# Fitting a minibinder to an aromatic, loop-rich site

The site on this ketosteroid isomerase-related protein from Chloroflexota posed a mixed chemical problem. Tryptophan, tyrosine and proline rings lay among charged side chains and loops with exposed backbone. A binder had to cover the rings without leaving nearby polar groups buried and unpaired.

Target sequence: MEESVRAVLALWDAFDHLDFDAAGALLADDFVCEWPQSGERIRGRANFVAVNAHYPGRWRIRVLRVVAGGDEVVTEVEATWGEEKARAISFFRVRNGRICHLREFWPEPYPAQAWRAAWVEQG

Starting minibinder, 66 residues: MGPFTPMESKVFAAIDELKKIYPDSSPEEVKEAVRTATDDIAKEFKGDPDETEYLYEDMLDMFFNQ

Structure prediction before any mutation:
Amino acid sequence: MEESVRAVLALWDAFDHLDFDAAGALLADDFVCEWPQSGERIRGRANFVAVNAHYPGRWRIRVLRVVAGGDEVVTEVEATWGEEKARAISFFRVRNGRICHLREFWPEPYPAQAWRAAWVEQG
Amino acid sequence: MGPFTPMESKVFAAIDELKKIYPDSSPEEVKEAVRTATDDIAKEFKGDPDETEYLYEDMLDMFFNQ
Repeated sequence: MEESVRAVLALWDAFDHLDFDAAGALLADDFVCEWPQSGERIRGRANFVAVNAHYPGRWRIRVLRVVAGGDEVVTEVEATWGEEKARAISFFRVRNGRICHLREFWPEPYPAQAWRAAWVEQG
Repeated sequence: MGPFTPMESKVFAAIDELKKIYPDSSPEEVKEAVRTATDDIAKEFKGDPDETEYLYEDMLDMFFNQ
């Protein structure tokens, strides 16, 4: 459990530093990543590292929330470039100290809706 | 990382357009054009100088090696 959280936080720290070798070392040999929003699946450590290494720009990663139970860890992170922000909700499974599965969502921001303005506040 | 943000969408669109404009151009012409596109994107999204310079290098790599 604590070991699982450490592995996941180390992965985000590696991405924050563009240390893709360190990121790869945290993954199981047959790691799989799923992105349900696009239907894409990444099979294998090397493919996952390559995708992240070819993503344009140096994005800074801030971990906003961690929830863990058993061999599962869920994180909410914010990635920032200039004033651009992206949010990820990532469900990790950890086995023998290595991340073996990731199911990840990148929620799209959407504008505040006028029809409900009377009942909400804006942050 | 996951889906493209508006910034990355503009990066890929710019690279696609630049490849159409400069299919056989000198490296110097390409570097100038990529720098201009990078600066325009960084201005729009408020990238700082370090973020902008890293993006420029990424865009050069995307142009020449993809």

All structures and binding effects here came from computation, not measurement. Each design was made from the running best and compared with it.

## K46Y and L55F

The binder's loop residue Lys46 lay against target Glu83, and Leu55, in helix 3, against target Trp81. Modelled with the target, the double variant was seemingly a far weaker binder. It had no reliable placement. The added rings may have crowded this region, but neither mutation was tested alone.

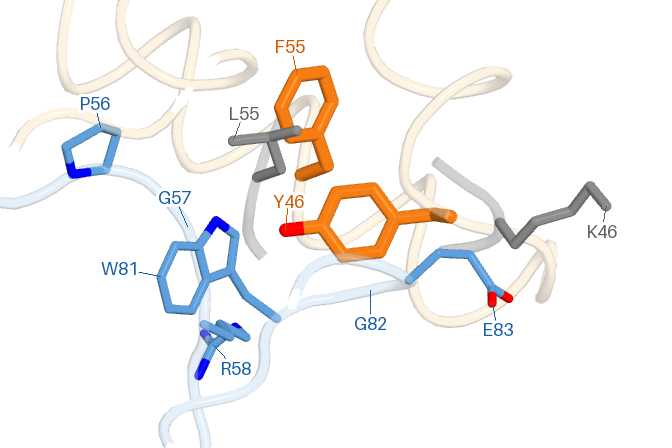
K46Y and L55F, with old side chains in gray, new ones in orange and target residues, including Trp81 and Glu83, in blue. Here and below, any dashes link polar atoms that lie close in one sampled model; some don't hold up in repeat predictions, and the text doesn't count them.

## G2S

Gly2, in the binder's N-terminal loop, grazed target Trp35, Tyr55 and Trp106. Relative to the running best, G2S was predicted to be detrimental to binding. Serine still brushed Tyr55 and Trp106 but no longer Trp35. So small a change explained little, though the loop may have preferred glycine's conformational freedom.

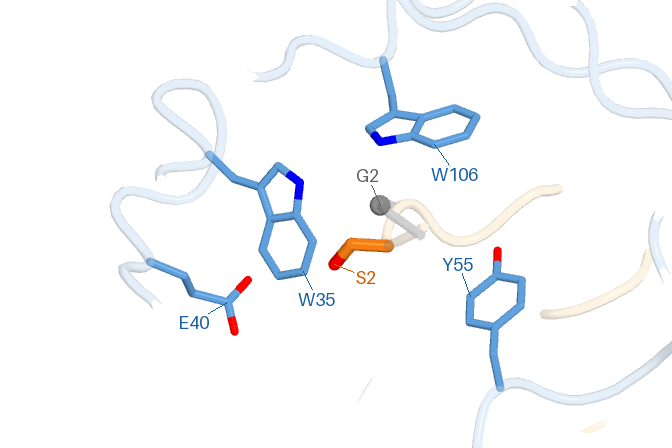
G2S beside target Trp35, Tyr55 and Trp106.

## P6M

Pro6, at the start of the binder's helix 1, rested on target Glu84. P6M strengthened the predicted interaction and became the running best. Met6 formed a backbone hydrogen bond to Glu84. Proline lacks an amide hydrogen, so the gain probably came from giving the acidic residue a backbone donor.

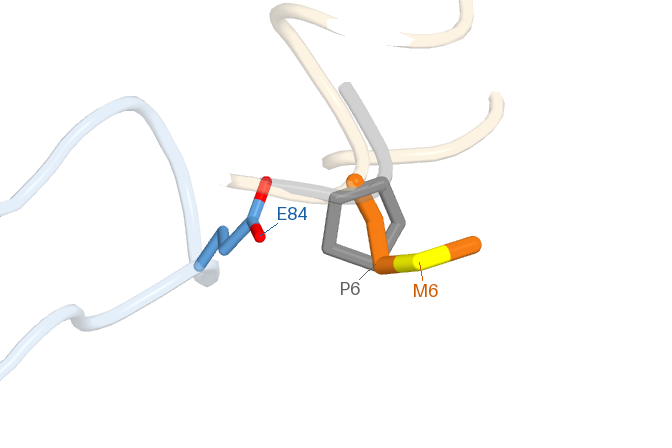
P6M beside target Glu84.

## M1Q

The binder's Met1 nestled among target Tyr55, Trp59, Ala79 and Trp106 and made a backbone hydrogen bond to Asn52. In the model, the M1Q variant appeared to bind more weakly and was dropped. Glutamine kept the Asn52 bond and the Tyr55 contact but lost the other packing. Its polar amide likely suited this hydrophobic patch poorly.

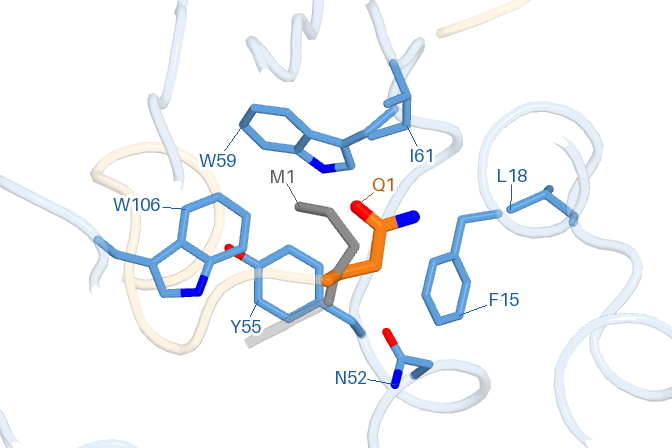
M1Q among target Asn52, Tyr55, Trp59 and Trp106.

## M1V and E8S

This design changed the binder's Met1, in that same patch, and Glu8 in helix 1, which hydrogen-bonded to target Tyr55 and lay against Tyr55 and Pro56. The pair was predicted to benefit binding and joined P6M in the running best.

Val1 kept the Asn52 bond and contact with Tyr55 and Trp106, while Ser8 reproduced glutamate's contacts. Valine may have supplied enough nonpolar surface, and serine may have avoided the cost of partly burying a charge. Their separate contributions remained unknown.

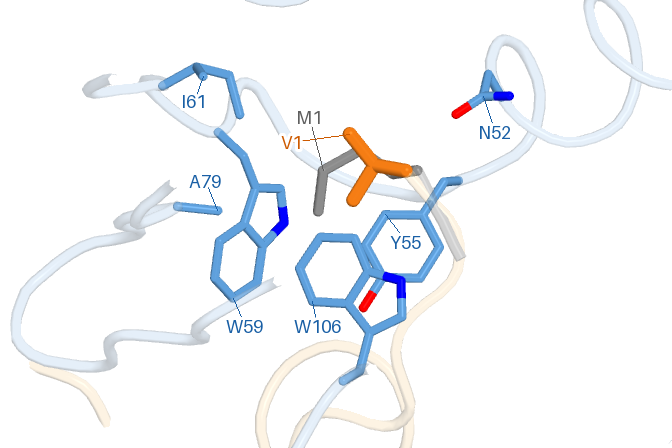
M1V among target Asn52, Tyr55, Trp59 and Trp106.

## F4V

Phe4, in the binder's N-terminal loop, only skimmed target Glu108. F4V left the computed interaction essentially alone and was not kept. Valine made no lasting contact with the target, which suggested that the ring had contributed little.

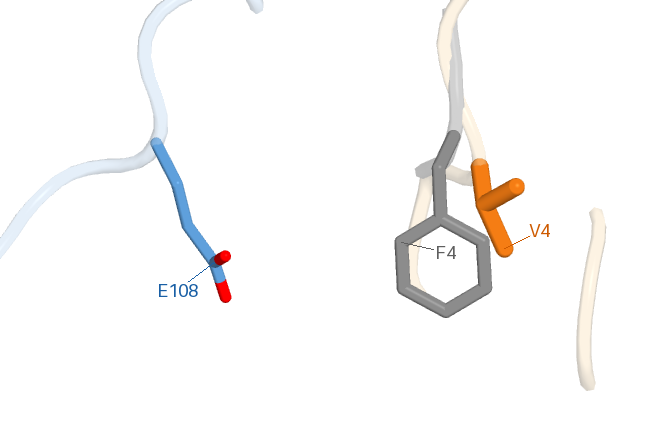
F4V near target Glu108.

## P3R and M6N

The binder's loop residue Pro3 sat against target Tyr55 and Trp106, with a backbone hydrogen bond to Tyr55, while Met6 bonded to target Glu84. The modelled variant was seemingly no different as a binder, and the running best stood. Both backbone bonds survived, and Arg3 still leaned on Trp106, although its packing against Tyr55 was lost. Main-chain bonding probably made these positions tolerant.

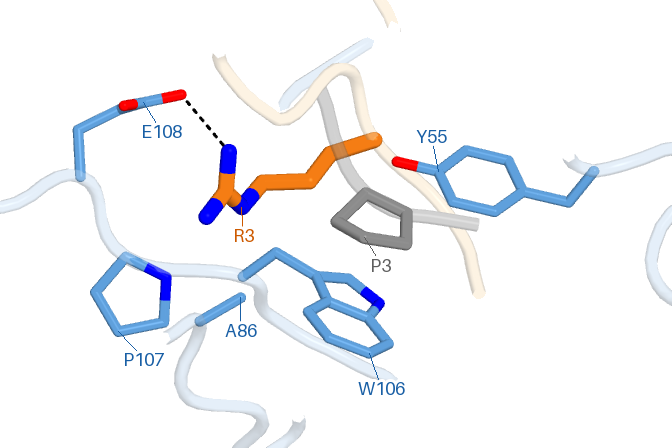
P3R near target Tyr55, Trp106 and Glu108.

## F45W

Phe45, in the binder's helix 2, pressed against target Trp81 and Glu84 and shared a main-chain hydrogen bond with Glu83. F45W was predicted to be severely detrimental to binding. No dependable bound arrangement emerged. The larger indole may not have fitted where the phenyl ring did, disturbing the backbone pairing as well.

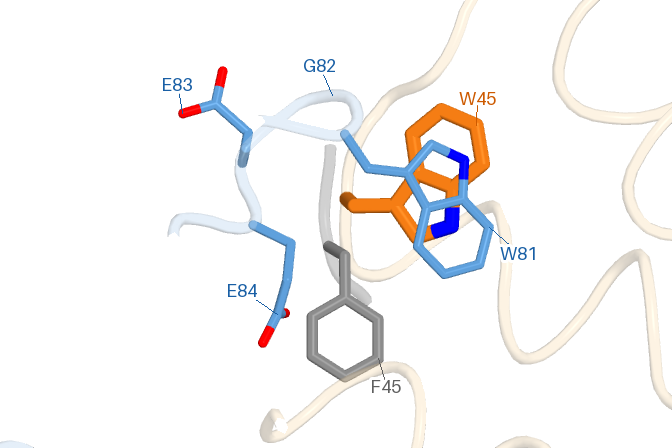
F45W beside target Trp81, Glu83 and Glu84.

## M7A and E51A

Met7, in the binder's helix 1, touched target Trp59 and Trp81 and made a backbone hydrogen bond to Glu84. Glu51, in helix 3, also touched Trp81 and bonded to the backbone of target Gly82. The two alanines greatly weakened the predicted interaction, and the binder's position became uncertain. Stripping packing from around Trp81 was a plausible cause, though either mutation could have dominated.

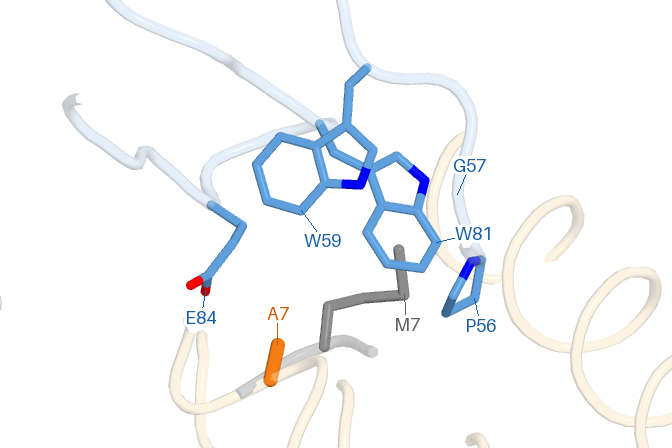
M7A near target Trp59, Trp81 and Glu84.

## P3R

The binder's Pro3, against target Tyr55 and Trp106, was next replaced on its own. In the modelled complex, the variant seemed to bind about as well as the running best, which stayed in place. Arg3 again kept the Tyr55 backbone bond and the Trp106 contact. Its aliphatic stem may have stood in for the proline ring.

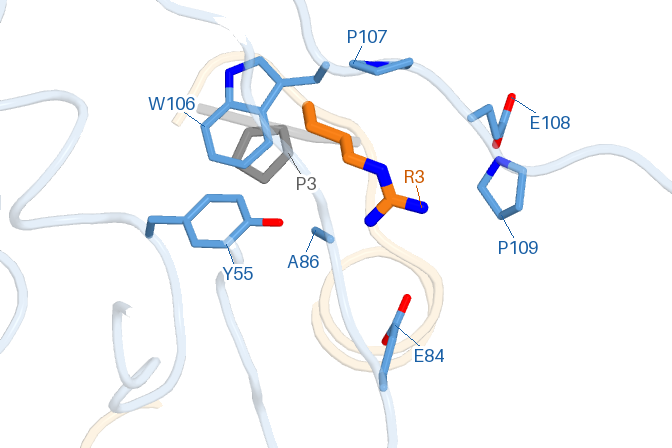
P3R with target Tyr55, Glu84, Trp106 and Glu108.

## V1M and G2N

The binder's Val1 bonded to target Asn52 and lay on Tyr55 and Trp106, while Gly2 lightly touched those rings and Trp35. Together, the mutations were predicted to be highly detrimental to binding.

The N-terminal contacts rearranged. Met1 made a backbone hydrogen bond to target Glu108, and Asn2 bonded to the backbone of Trp106. The binder's Pro3 moved from target Trp106 to Glu84, its Phe4 engaged Tyr55, and its Thr5 lost Tyr55 and Trp59. Because methionine had fitted earlier, losing glycine was the likelier trigger, although G2N was not isolated.

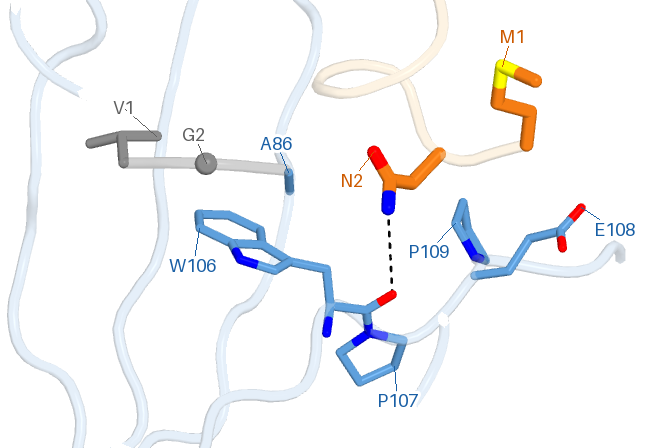
V1M and G2N near target Trp106 and Glu108, with the old binder laid onto the new pose.

## L55D and D58E

In the binder's helix 3, Leu55 contacted target Pro56 and Trp81, and Asp58 hydrogen-bonded to the backbone of target Gly57. This pair sharply weakened the computed interaction. The complex could not be modelled with confidence. Placing a carboxylate against two rings was probably costly, and the longer glutamate may also have missed the Gly57 bond.

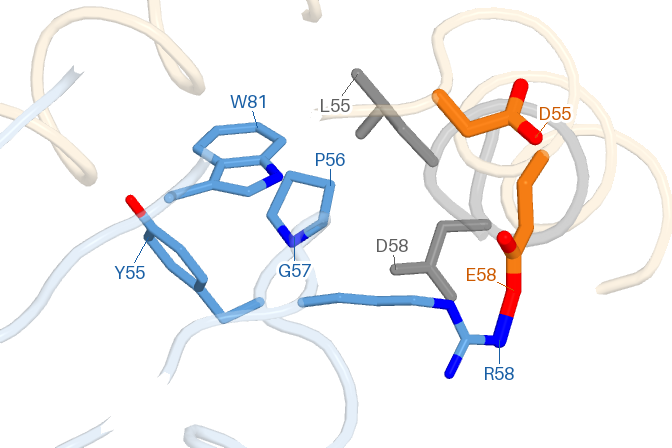
L55D and D58E near target Pro56, Gly57 and Trp81.

## V11A and D58A

Val11, in the binder's helix 1, rested on target Pro56, while Asp58 held its bond to target Gly57. As modelled, the variant was seemingly a much weaker binder. Ala11 had no persistent target contact, and Ala58 merely grazed Pro56 and Gly57. The lost packing, the lost hydrogen bond or both could have accounted for the decline.

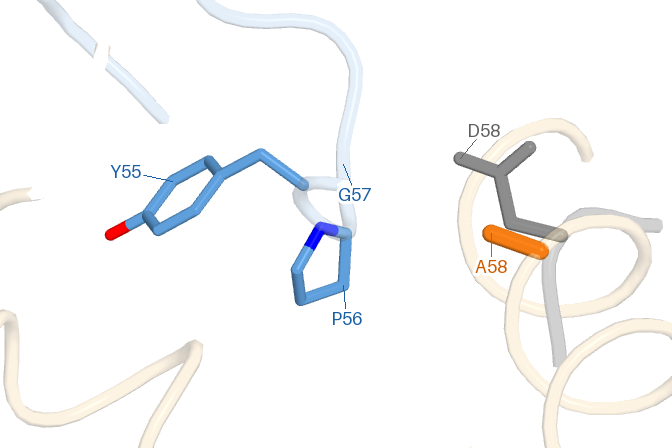
D58A near target Tyr55, Pro56 and Gly57.

## M6N

The binder's Met6 engaged target Glu84 through a backbone hydrogen bond. Relative to the running best, M6N was predicted to be neutral, so methionine stayed. Asn6 made the same bond. That such different side chains performed alike supported the idea that the earlier gain came from removing proline.

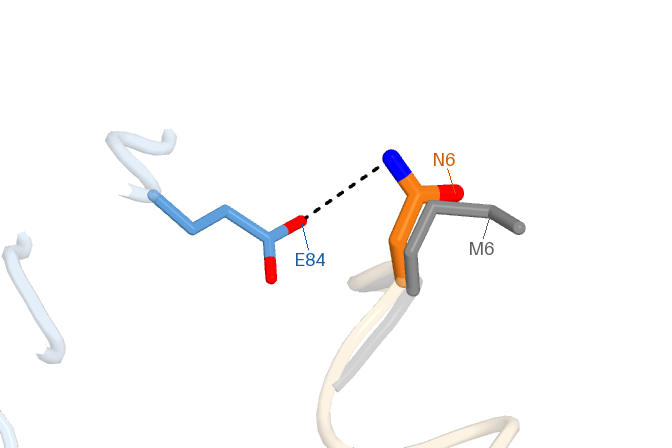
M6N beside target Glu84.

## G47K and Q66N

Gly47, in the loop after the binder's helix 2, brushed target Trp81 and Gly82, and the C-terminal Gln66 lay against target His54. These mutations weakened the predicted interaction by a wide margin, leaving no trustworthy pose. Lysine may have strained a turn that needed glycine, or the shorter asparagine may have fallen short of His54. There were no reliable contacts to settle the matter.

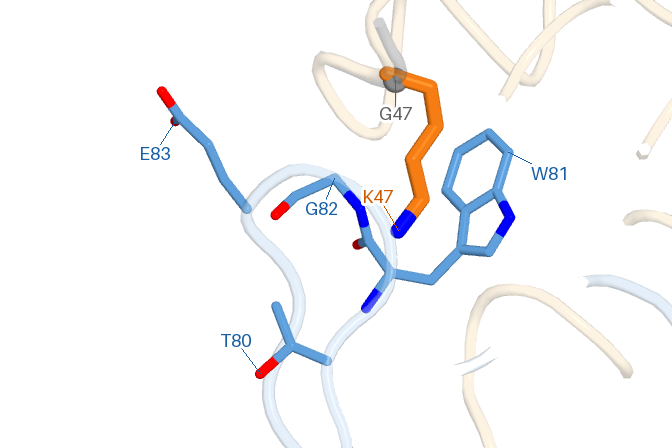
G47K near target Trp81 and Gly82, with the variant laid onto the earlier design's pose.

## A42S

Ala42, in the binder's helix 2, made only glancing contact with target Trp81. The modelled A42S variant seemed no different as a binder and was not adopted. Serine touched Trp81 just as lightly, so there was presumably room for a hydroxyl at this edge.

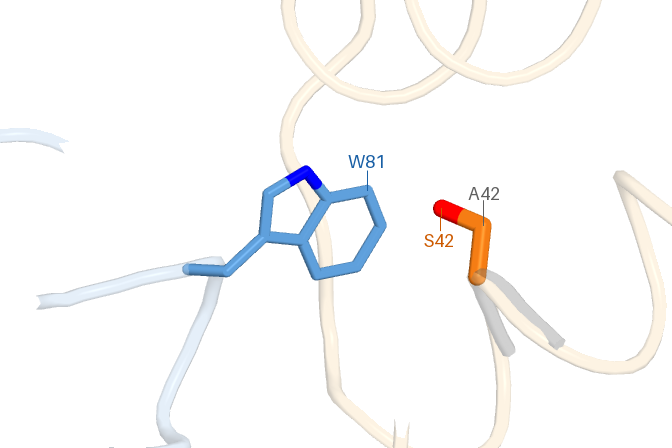
A42S near target Trp81.

## G2S and E51D

The binder's Gly2 skimmed target Trp35, Tyr55 and Trp106, and its Glu51 met target Trp81 and the Gly82 backbone. The combination was predicted to be neutral for binding, leaving the running best unchanged.

Asp51 stayed against Trp81 and traded the Gly82 bond for a salt bridge with target Arg58. Ser2 lost touch with Trp35, and the binder's Val1 lost its packing against Tyr55. Since G2S alone had been unfavorable, the salt bridge may have offset it, but that earlier design lacked M1V and E8S.

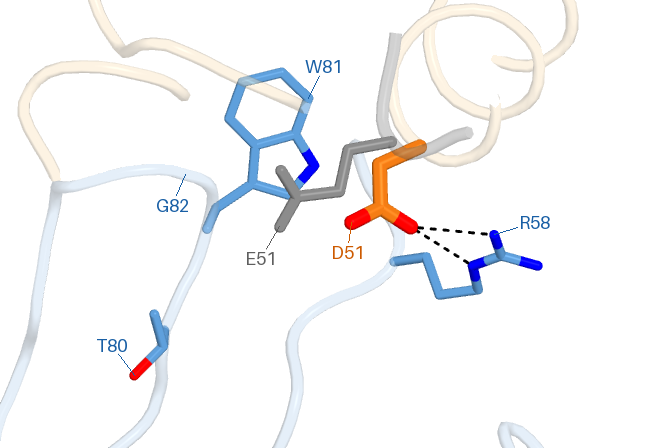
E51D with target Arg58, Trp81 and Gly82.

## The final design: M1V, P6M and E8S

The best design overall carried M1V, P6M and E8S. It was predicted to bind far better than the starting design, and its interface was modelled with confidence.

Final sequence: VGPFTMMSSKVFAAIDELKKIYPDSSPEEVKEAVRTATDDIAKEFKGDPDETEYLYEDMLDMFFNQ

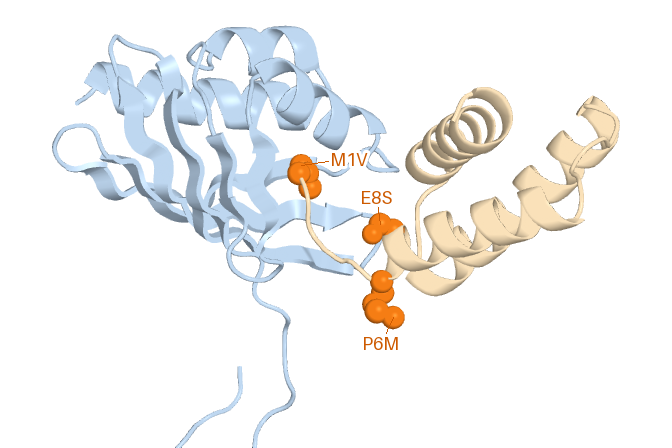
The whole final complex, with the target in pale blue, the binder in pale orange and the side chains changed by M1V, P6M and E8S as orange spheres.

## What the target wanted from a binder

The predictions favored closely fitted nonpolar side chains around target Pro56, Trp59 and Trp81, supplied by the binder's Met7, Val11, Phe45 and Leu55. Beside them, acidic residues at binder positions 51 and 58 reached the target's loop backbone or Arg58. Only Phe45 was tested alone, so the case for the others rested on contacts and paired mutations.

Near the binder's N-terminus, the predictions favored a hydrophobic residue at position 1 against target Tyr55 and Trp106, glycine at 2, and a residue at 6 able to donate a backbone hydrogen bond to target Glu84. Serine at 8 sufficed to bond to Tyr55. Positions 3, 4 and 42 tolerated the replacements tried.

The changes to avoid were a polar side chain at 1, proline at 6 and a larger ring at 45. Paired mutations also warned against bulk or charge at 55, replacing Gly47, and trimming the central contacts to alanine.